User: How can an antibody grip a site that mixes exposed backbone, greasy side chains and acidic groups? The target is an NB-ARC domain-containing protein from Triticum, possibly just one domain of it.

Target sequence: MGLLFVPICNHLSSSLTLLGFSGNQEMERFTKEQEDALHLLVYLQKLKFIDFSKLQSFPAGLQKLTNLKELSVYSCPVVRSLPEDGLPKSLQELNVKYCGNSELKQQCEGLVGIIPNIRL

Starting antibody Fv, numbered sequentially along each chain: VH: QVQLLESGGGLVQPGGSLRLSCAASGFTFDDYFMSWVRQAPGKGLEWVSGISRKRGTTYYADSVKGRFTISRDNSKNTLYLQMNSLRAEDTAVYYCAREEISVTGISYLDYWGQGTLVTVSS VL: QSVLTQPPSASGTPGQRVTISCSGSSSNIGRRDVSWYQQLPGTAPKLLIYKNNERPSGVPDRFSGSKSGTSASLAISGLQSEDEADYYCSAYRFSKFRFVFGGGTKLTVL

The predicted pose of the binder on its target:
Amino acid sequence: MGLLFVPICNHLSSSLTLLGFSGNQEMERFTKEQEDALHLLVYLQKLKFIDFSKLQSFPAGLQKLTNLKELSVYSCPVVRSLPEDGLPKSLQELNVKYCGNSELKQQCEGLVGIIPNIRL
Amino acid sequence: QVQLLESGGGLVQPGGSLRLSCAASGFTFDDYFMSWVRQAPGKGLEWVSGISRKRGTTYYADSVKGRFTISRDNSKNTLYLQMNSLRAEDTAVYYCAREEISVTGISYLDYWGQGTLVTVSS
Amino acid sequence: QSVLTQPPSASGTPGQRVTISCSGSSSNIGRRDVSWYQQLPGTAPKLLIYKNNERPSGVPDRFSGSKSGTSASLAISGLQSEDEADYYCSAYRFSKFRFVFGGGTKLTVL
């Protein structure tokens, strides 16, 4: 999560295509500063959050990542809904496996046929 | 030319059941989300239920959840609303509507049928 | 369970510009696109404006929409007698796949 810091992401923004984070046991939500930093990564194609035990929501503004092909929020048991701001049009794969509730699964099922590959 | 034609409305007693149909033509039916929207006499519009593309995941307003069931038969280009345990407050014109949706969170109801009247009265 | 608030009525004379407001909250209008529907007397609603300010084919450019903060507005320039109708704003809850409508505004052309 230290990489979600505006000076670092501004430096990496022209080159970074894959970003993954794993094993965070404390984080409940993204801060606005972390979201702002993430939005600088305009060439990002793959974004992964794995094993965030307390994370309650997707980061805001994901629709701004116009090159994003793959989004994984994997083993994040208390993420309960898709982001209200929507997802990027470019998205080819959405992975929400081992996330903890029927409401998120029902929402993702509604996007079958709009997002080519949805892993539930 | 997109066309939506509702049928199956009528008079029914409280506690009764009724099944509405919406025949669709002029578009690839199974590629679209579909909704039911109702309007009580002299009142505004109330979204009732929606169904996603293909076989369809279903969504309901709190006021009808557990009593109404939306479904679709893509081979017949037909949307259904099964209404059970009807109450006087369910009296309304029921509209079938086609939904445009994108993953960016944009949605709107671009074509509407003419509606069918359901009256729930003793 | 968000509520969209519209004035219950509006009026104007032919040729005038009228506006119809739609007030919401940060959880609905503030984060979402607004659509507008026209319902002529005795008819079904039809889509008038989507994506805050886009018009579907066949809707005259004298109809326009805007959004600022938690409020949206429908403007009708060059008002005509045929514009007498009920007008509804709507927002969409993407995380719930649900529509919310305003209470409607009855526009009278004097």

Expert: Burying polar groups costs them their water, so a binder must offer replacement partners while covering the nonpolar surface. Every structure and binding effect here comes from a model, with nothing measured. Each variant is compared with the reference, the best design so far.

User: Would you expect light-chain phenylalanine 97 to serine to loosen the hold?

Expert: Yes, the predicted hold loosens greatly. The ring lies against target Gly110 and Leu111, and with serine no reliable pose emerges. A small polar side chain probably leaves that nonpolar patch uncovered.

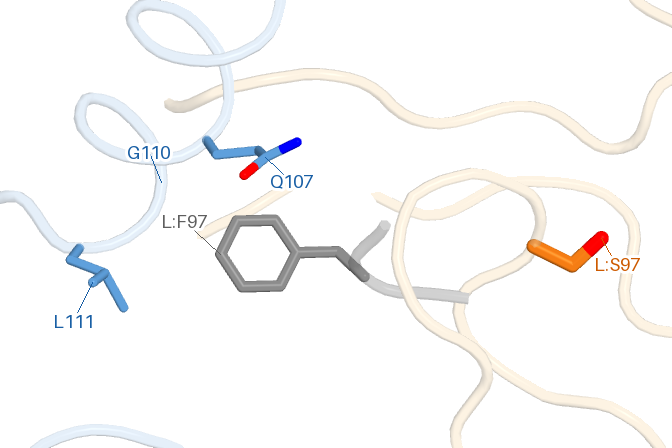
Light-chain phenylalanine 97 to serine, overlaid on the earlier pose near target Gly110 and Leu111, with the old side chain gray, the new orange and the target blue. The close-ups each come from a single predicted structure, whose polar contacts are dashed; the text follows the consensus of the predictions, so the two can differ.

User: How does affinity change with heavy-chain arginine 53 to asparagine plus threonine 104 to valine?

Expert: Predicted affinity falls. Arg53 hydrogen-bonds to target Gly113's backbone, while Thr104 pairs backbones with target Leu87 and touches Lys89. The variant's pose is uncertain, and neither swap can be blamed individually.

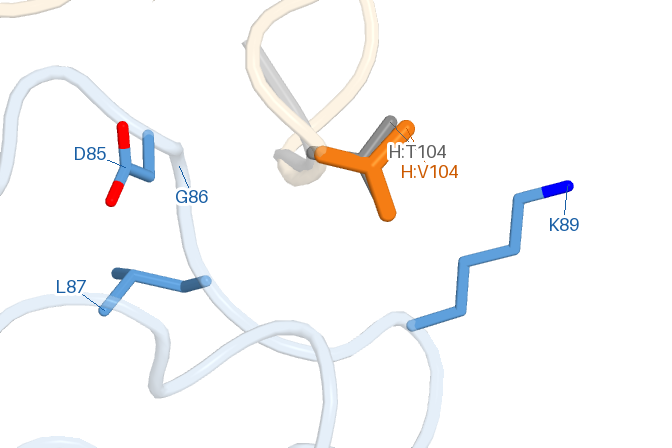
Heavy-chain threonine 104 to valine near target Leu87 and Lys89.

User: True or false: heavy-chain serine 52 to tyrosine and tyrosine 59 to proline, with light-chain phenylalanine 97 to arginine, would outperform the reference.

Expert: False, it is predicted to underperform badly, with no dependable pose. Tyrosine may crowd target Gly110, proline cannot keep Tyr59's hydrogen bond to target Gln106, and arginine brings charge toward target Leu111. Any could contribute.

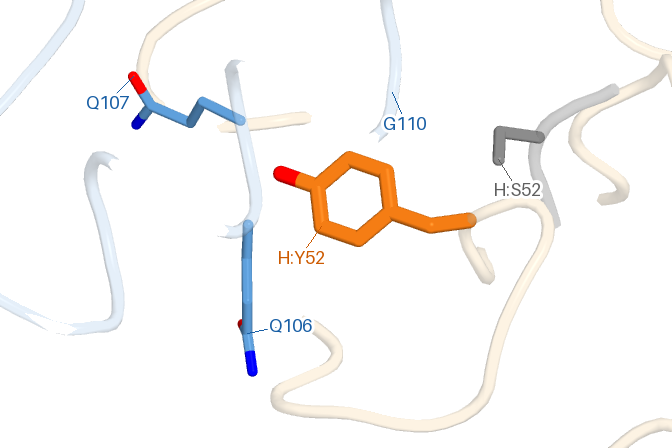
Heavy-chain serine 52 to tyrosine near target Gln106 and Gly110.

User: Is heavy-chain arginine 53 to asparagine alone likely to be harmful?

Expert: No, it is predicted to help, and becomes the reference. The bond to target Gly113 goes, as does light-chain Arg31's salt bridge to target Asp85. However, heavy-chain Lys54 and Arg55 now reach target Gly113 and Val112, respectively. The shorter side chain perhaps lets this loop settle closer.

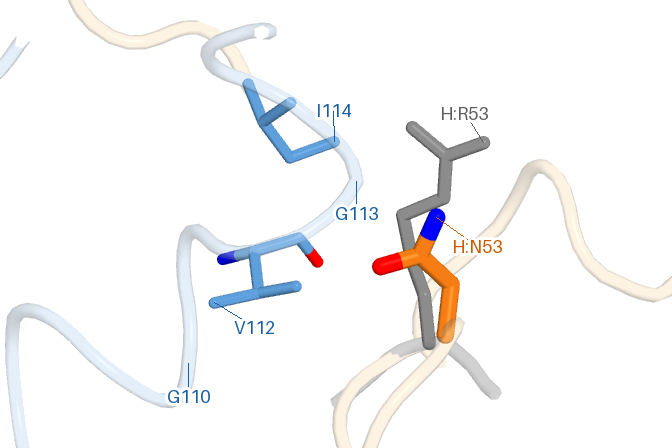
Heavy-chain arginine 53 to asparagine near target Val112, Gly113 and Ile114.

User: Will light-chain phenylalanine 94 to glutamate plus serine 95 to tyrosine strengthen engagement?

Expert: No, modelled engagement is much weaker, and the pose is unresolved. Phe94 covers target Gly86 and Leu111, and Ser95 hydrogen-bonds to target Glu84. Added negative charge near Glu84, added bulk, or both may be responsible.

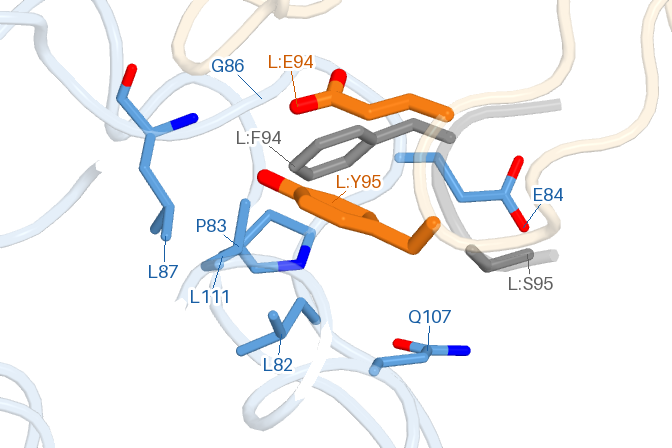
Light-chain phenylalanine 94 to glutamate and serine 95 to tyrosine near target Glu84, Gly86 and Leu111.

User: Is binding better or worse after light-chain arginine 93 to tyrosine plus serine 95 to aspartate?

Expert: Far worse, in the prediction, with no trustworthy placement. Arg93 only grazes target Glu84, but removing its positive charge while replacing Ser95's hydroxyl with a carboxylate plausibly repels that acid.

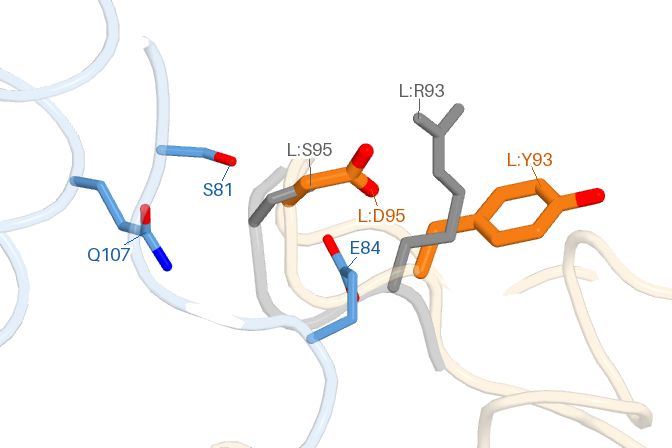
Light-chain arginine 93 to tyrosine and serine 95 to aspartate, overlaid on the earlier pose near target Glu84.

User: Would heavy-chain tyrosine 59 to arginine loosen the hold?

Expert: Yes, the computed hold loosens sharply and the pose becomes uncertain. Tyr59 only brushes target Gln106 and Gly110 in this reference, so its contacts don't explain such a large loss.

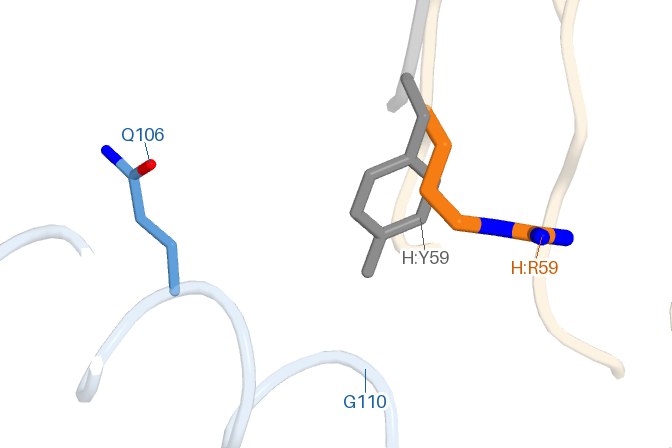
Heavy-chain tyrosine 59 to arginine near target Gln106 and Gly110.

User: Describe the affinity change from heavy-chain asparagine 53 to arginine plus lysine 54 to asparagine.

Expert: Predicted affinity falls steeply. Arg53 regains its bond to target Gly113, but Asn54 loses lysine's contact there, and heavy-chain Arg55 leaves target Val112. The whole loop's fit seems to matter more than one hydrogen bond.

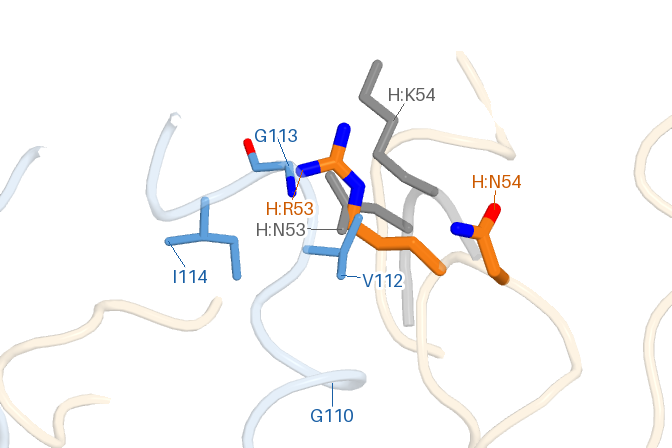
Heavy-chain asparagine 53 to arginine and lysine 54 to asparagine near target Val112 and Gly113.

User: True or false: light-chain arginine 31 to leucine would outperform the reference.

Expert: False, the two are predicted to roughly tie, so the reference stays. Arg31 merely skims target Glu84 and Asp85 here, and leucine makes no lasting contact, so there is apparently little to lose.

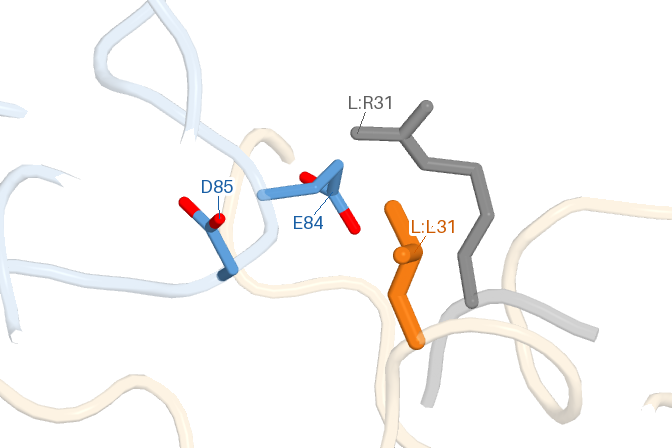
Light-chain arginine 31 to leucine near target Glu84 and Asp85.

User: Is heavy-chain isoleucine 101 to leucine plus light-chain serine 95 to threonine likely to be harmful?

Expert: No, the pair is predicted to help and is carried forward. Thr95 keeps a hydrogen bond to target Glu84, nestles against Leu82 and bonds to Gln107 through its backbone. Light-chain Arg31 regains its salt bridge, though light-chain Phe94 loses a backbone bond to Glu84. Leu101, like isoleucine, makes only glancing contact. Threonine's extra methyl may improve the fit, but neither swap is isolated.

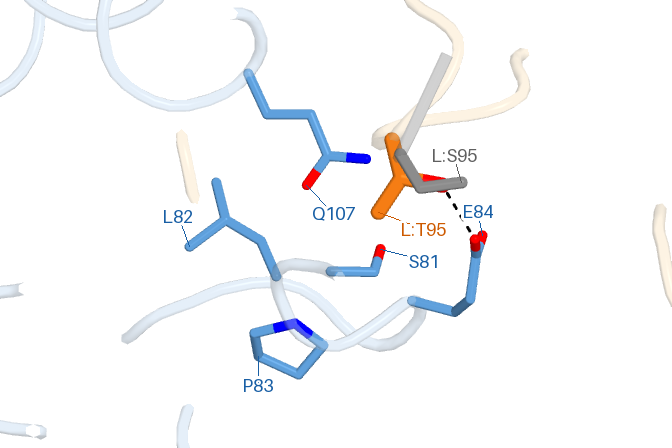
Light-chain serine 95 to threonine near target Leu82, Glu84 and Gln107.

User: Will heavy-chain valine 103 to isoleucine plus threonine 104 to valine strengthen engagement?

Expert: No, predicted engagement is far weaker. Both positions keep their backbone bonds to target Leu87, and Ile103 adds contact with Pro88 and Lys89. Heavy-chain Lys54 leaves target Gly113, but the contacts hardly explain a drop this large.

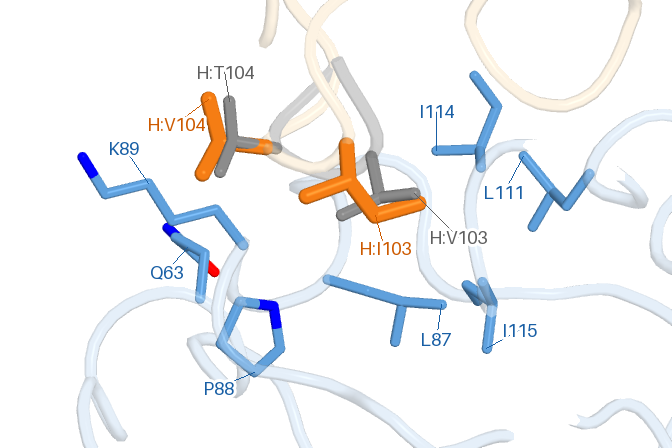
Heavy-chain valine 103 to isoleucine and threonine 104 to valine near target Leu87, Pro88 and Lys89.

User: Is binding better or worse with only heavy-chain valine 103 to isoleucine?

Expert: Neither, it is predicted to be similar, and the reference stays. Isoleucine adds target Pro88, Lys89 and Leu111 to valine's contacts without evident benefit. This implicates heavy-chain Val104 in the previous loss.

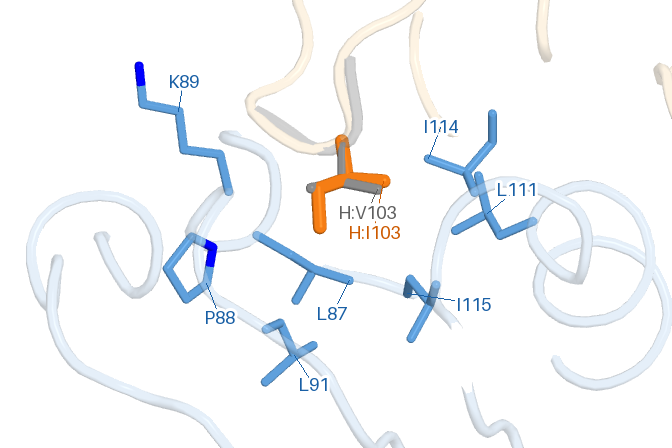
Heavy-chain valine 103 to isoleucine near target Leu87, Leu111 and Ile115.

User: Would heavy-chain threonine 104 to leucine and glycine 105 to glutamine, with light-chain phenylalanine 97 to tyrosine, loosen the hold?

Expert: Yes, the modelled hold loosens greatly, leaving no credible pose. The heavy-chain swaps add bulk beside target Gly86 and Lys89, while tyrosine adds a hydroxyl near target Leu111. Their effects can't be separated.

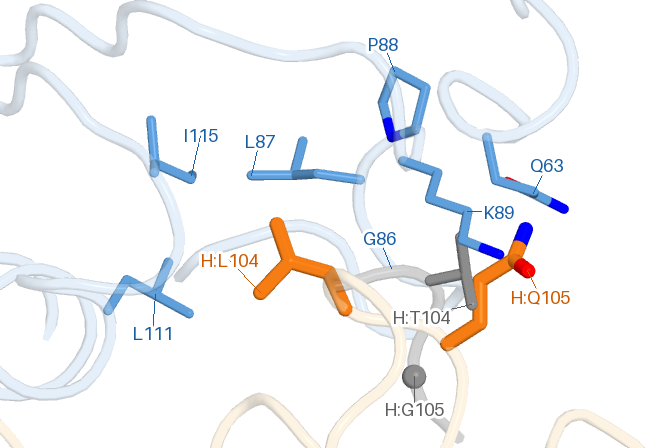
Heavy-chain threonine 104 to leucine and glycine 105 to glutamine near target Gly86, Leu87 and Lys89.

User: Describe the affinity change from heavy-chain valine 103 to isoleucine and threonine 104 to valine, with light-chain phenylalanine 99 to histidine.

Expert: Predicted affinity rises, and all three join the reference. Ile103 reaches target Leu111, Val104 meets target Pro88, and heavy-chain Thr57 gains target Gly110, although light-chain Thr95 loses its bond to Glu84. The heavy-chain pair fares badly by itself, so His99 makes the difference in this setting. Neither residue at 99 steadily contacts the target, suggesting an indirect effect, perhaps on loop shape.

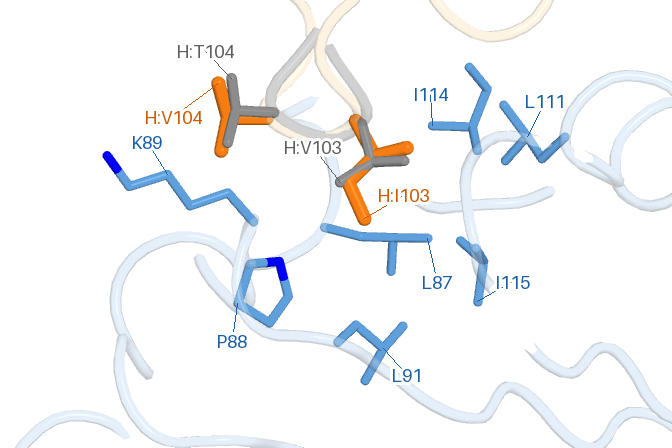
Heavy-chain valine 103 to isoleucine and threonine 104 to valine near target Pro88, Lys89 and Leu111.

User: True or false: light-chain phenylalanine 97 to isoleucine would outperform the reference.

Expert: False, it is predicted to fall far short, without a settled pose. Phe97 rests against target Gln107 and Leu111. Isoleucine is also nonpolar, so the ring's size and flatness probably matter.

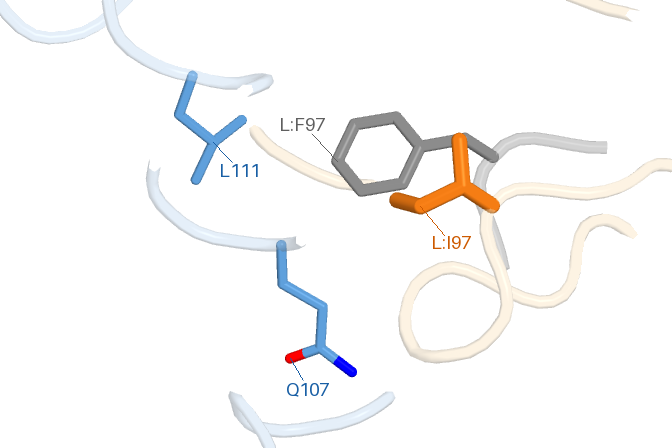
Light-chain phenylalanine 97 to isoleucine near target Gln107 and Leu111.

User: Is heavy-chain glycine 105 to serine likely to be harmful?

Expert: Yes, the prediction is strongly harmful. Glycine just brushes target Gly86. Serine gains a hydrogen bond to target Asp85's backbone, but heavy-chain Ile103 loses target Leu111. Even a small side chain may distort this loop.

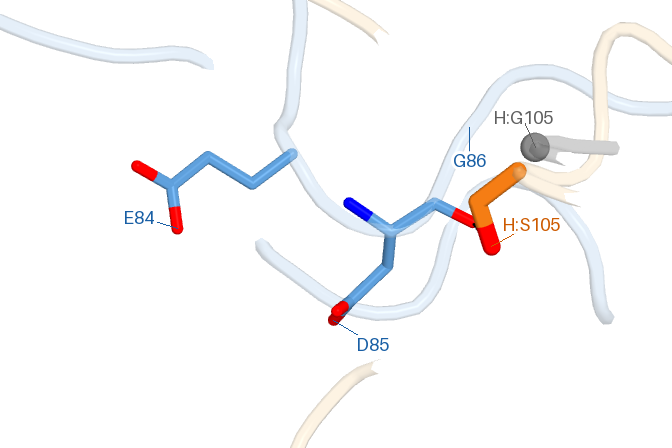
Heavy-chain glycine 105 to serine near target Asp85 and Gly86.

User: Which design is best overall, and what does this target want?

Expert: The best carries heavy-chain Asn53, Leu101, Ile103 and Val104 with light-chain Thr95 and His99. It is predicted to bind far better than the start, with moderate confidence in its interface.

Its sequence: VH: QVQLLESGGGLVQPGGSLRLSCAASGFTFDDYFMSWVRQAPGKGLEWVSGISNKRGTTYYADSVKGRFTISRDNSKNTLYLQMNSLRAEDTAVYYCAREELSIVGISYLDYWGQGTLVTVSS VL: QSVLTQPPSASGTPGQRVTISCSGSSSNIGRRDVSWYQQLPGTAPKLLIYKNNERPSGVPDRFSGSKSGTSASLAISGLQSEDEADYYCSAYRFTKFRHVFGGGTKLTVL

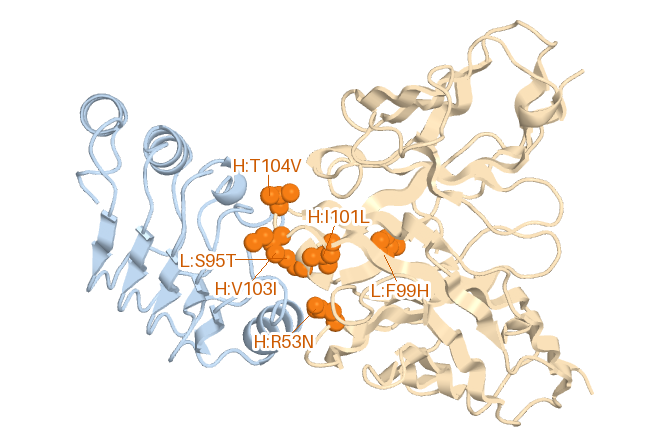
The final complex, with the target pale blue, the binder pale orange and changed side chains as orange spheres.

The predictions favor a nonpolar center: light-chain Phe94 and Phe97 over target Leu111, and valine or isoleucine at heavy-chain 103 against target Ile114 and Ile115. Heavy-chain 103 and 104 pair backbones with target Leu87, but valine at 104 is favored only alongside light-chain His99.

Around this center, they favor a small hydroxyl side chain at light-chain 95, and heavy-chain Asn53, with its neighbors Lys54 and Arg55 reaching target Val112 and Gly113. Light-chain Arg32 and Lys96 supply salt bridges to target Glu84 and Glu103, though neither is tested by a swap.

The predictions argue against acids near target Glu84, replacing light-chain Phe97 or heavy-chain Tyr59, and enlarging heavy-chain Gly105, even to gain a hydrogen bond.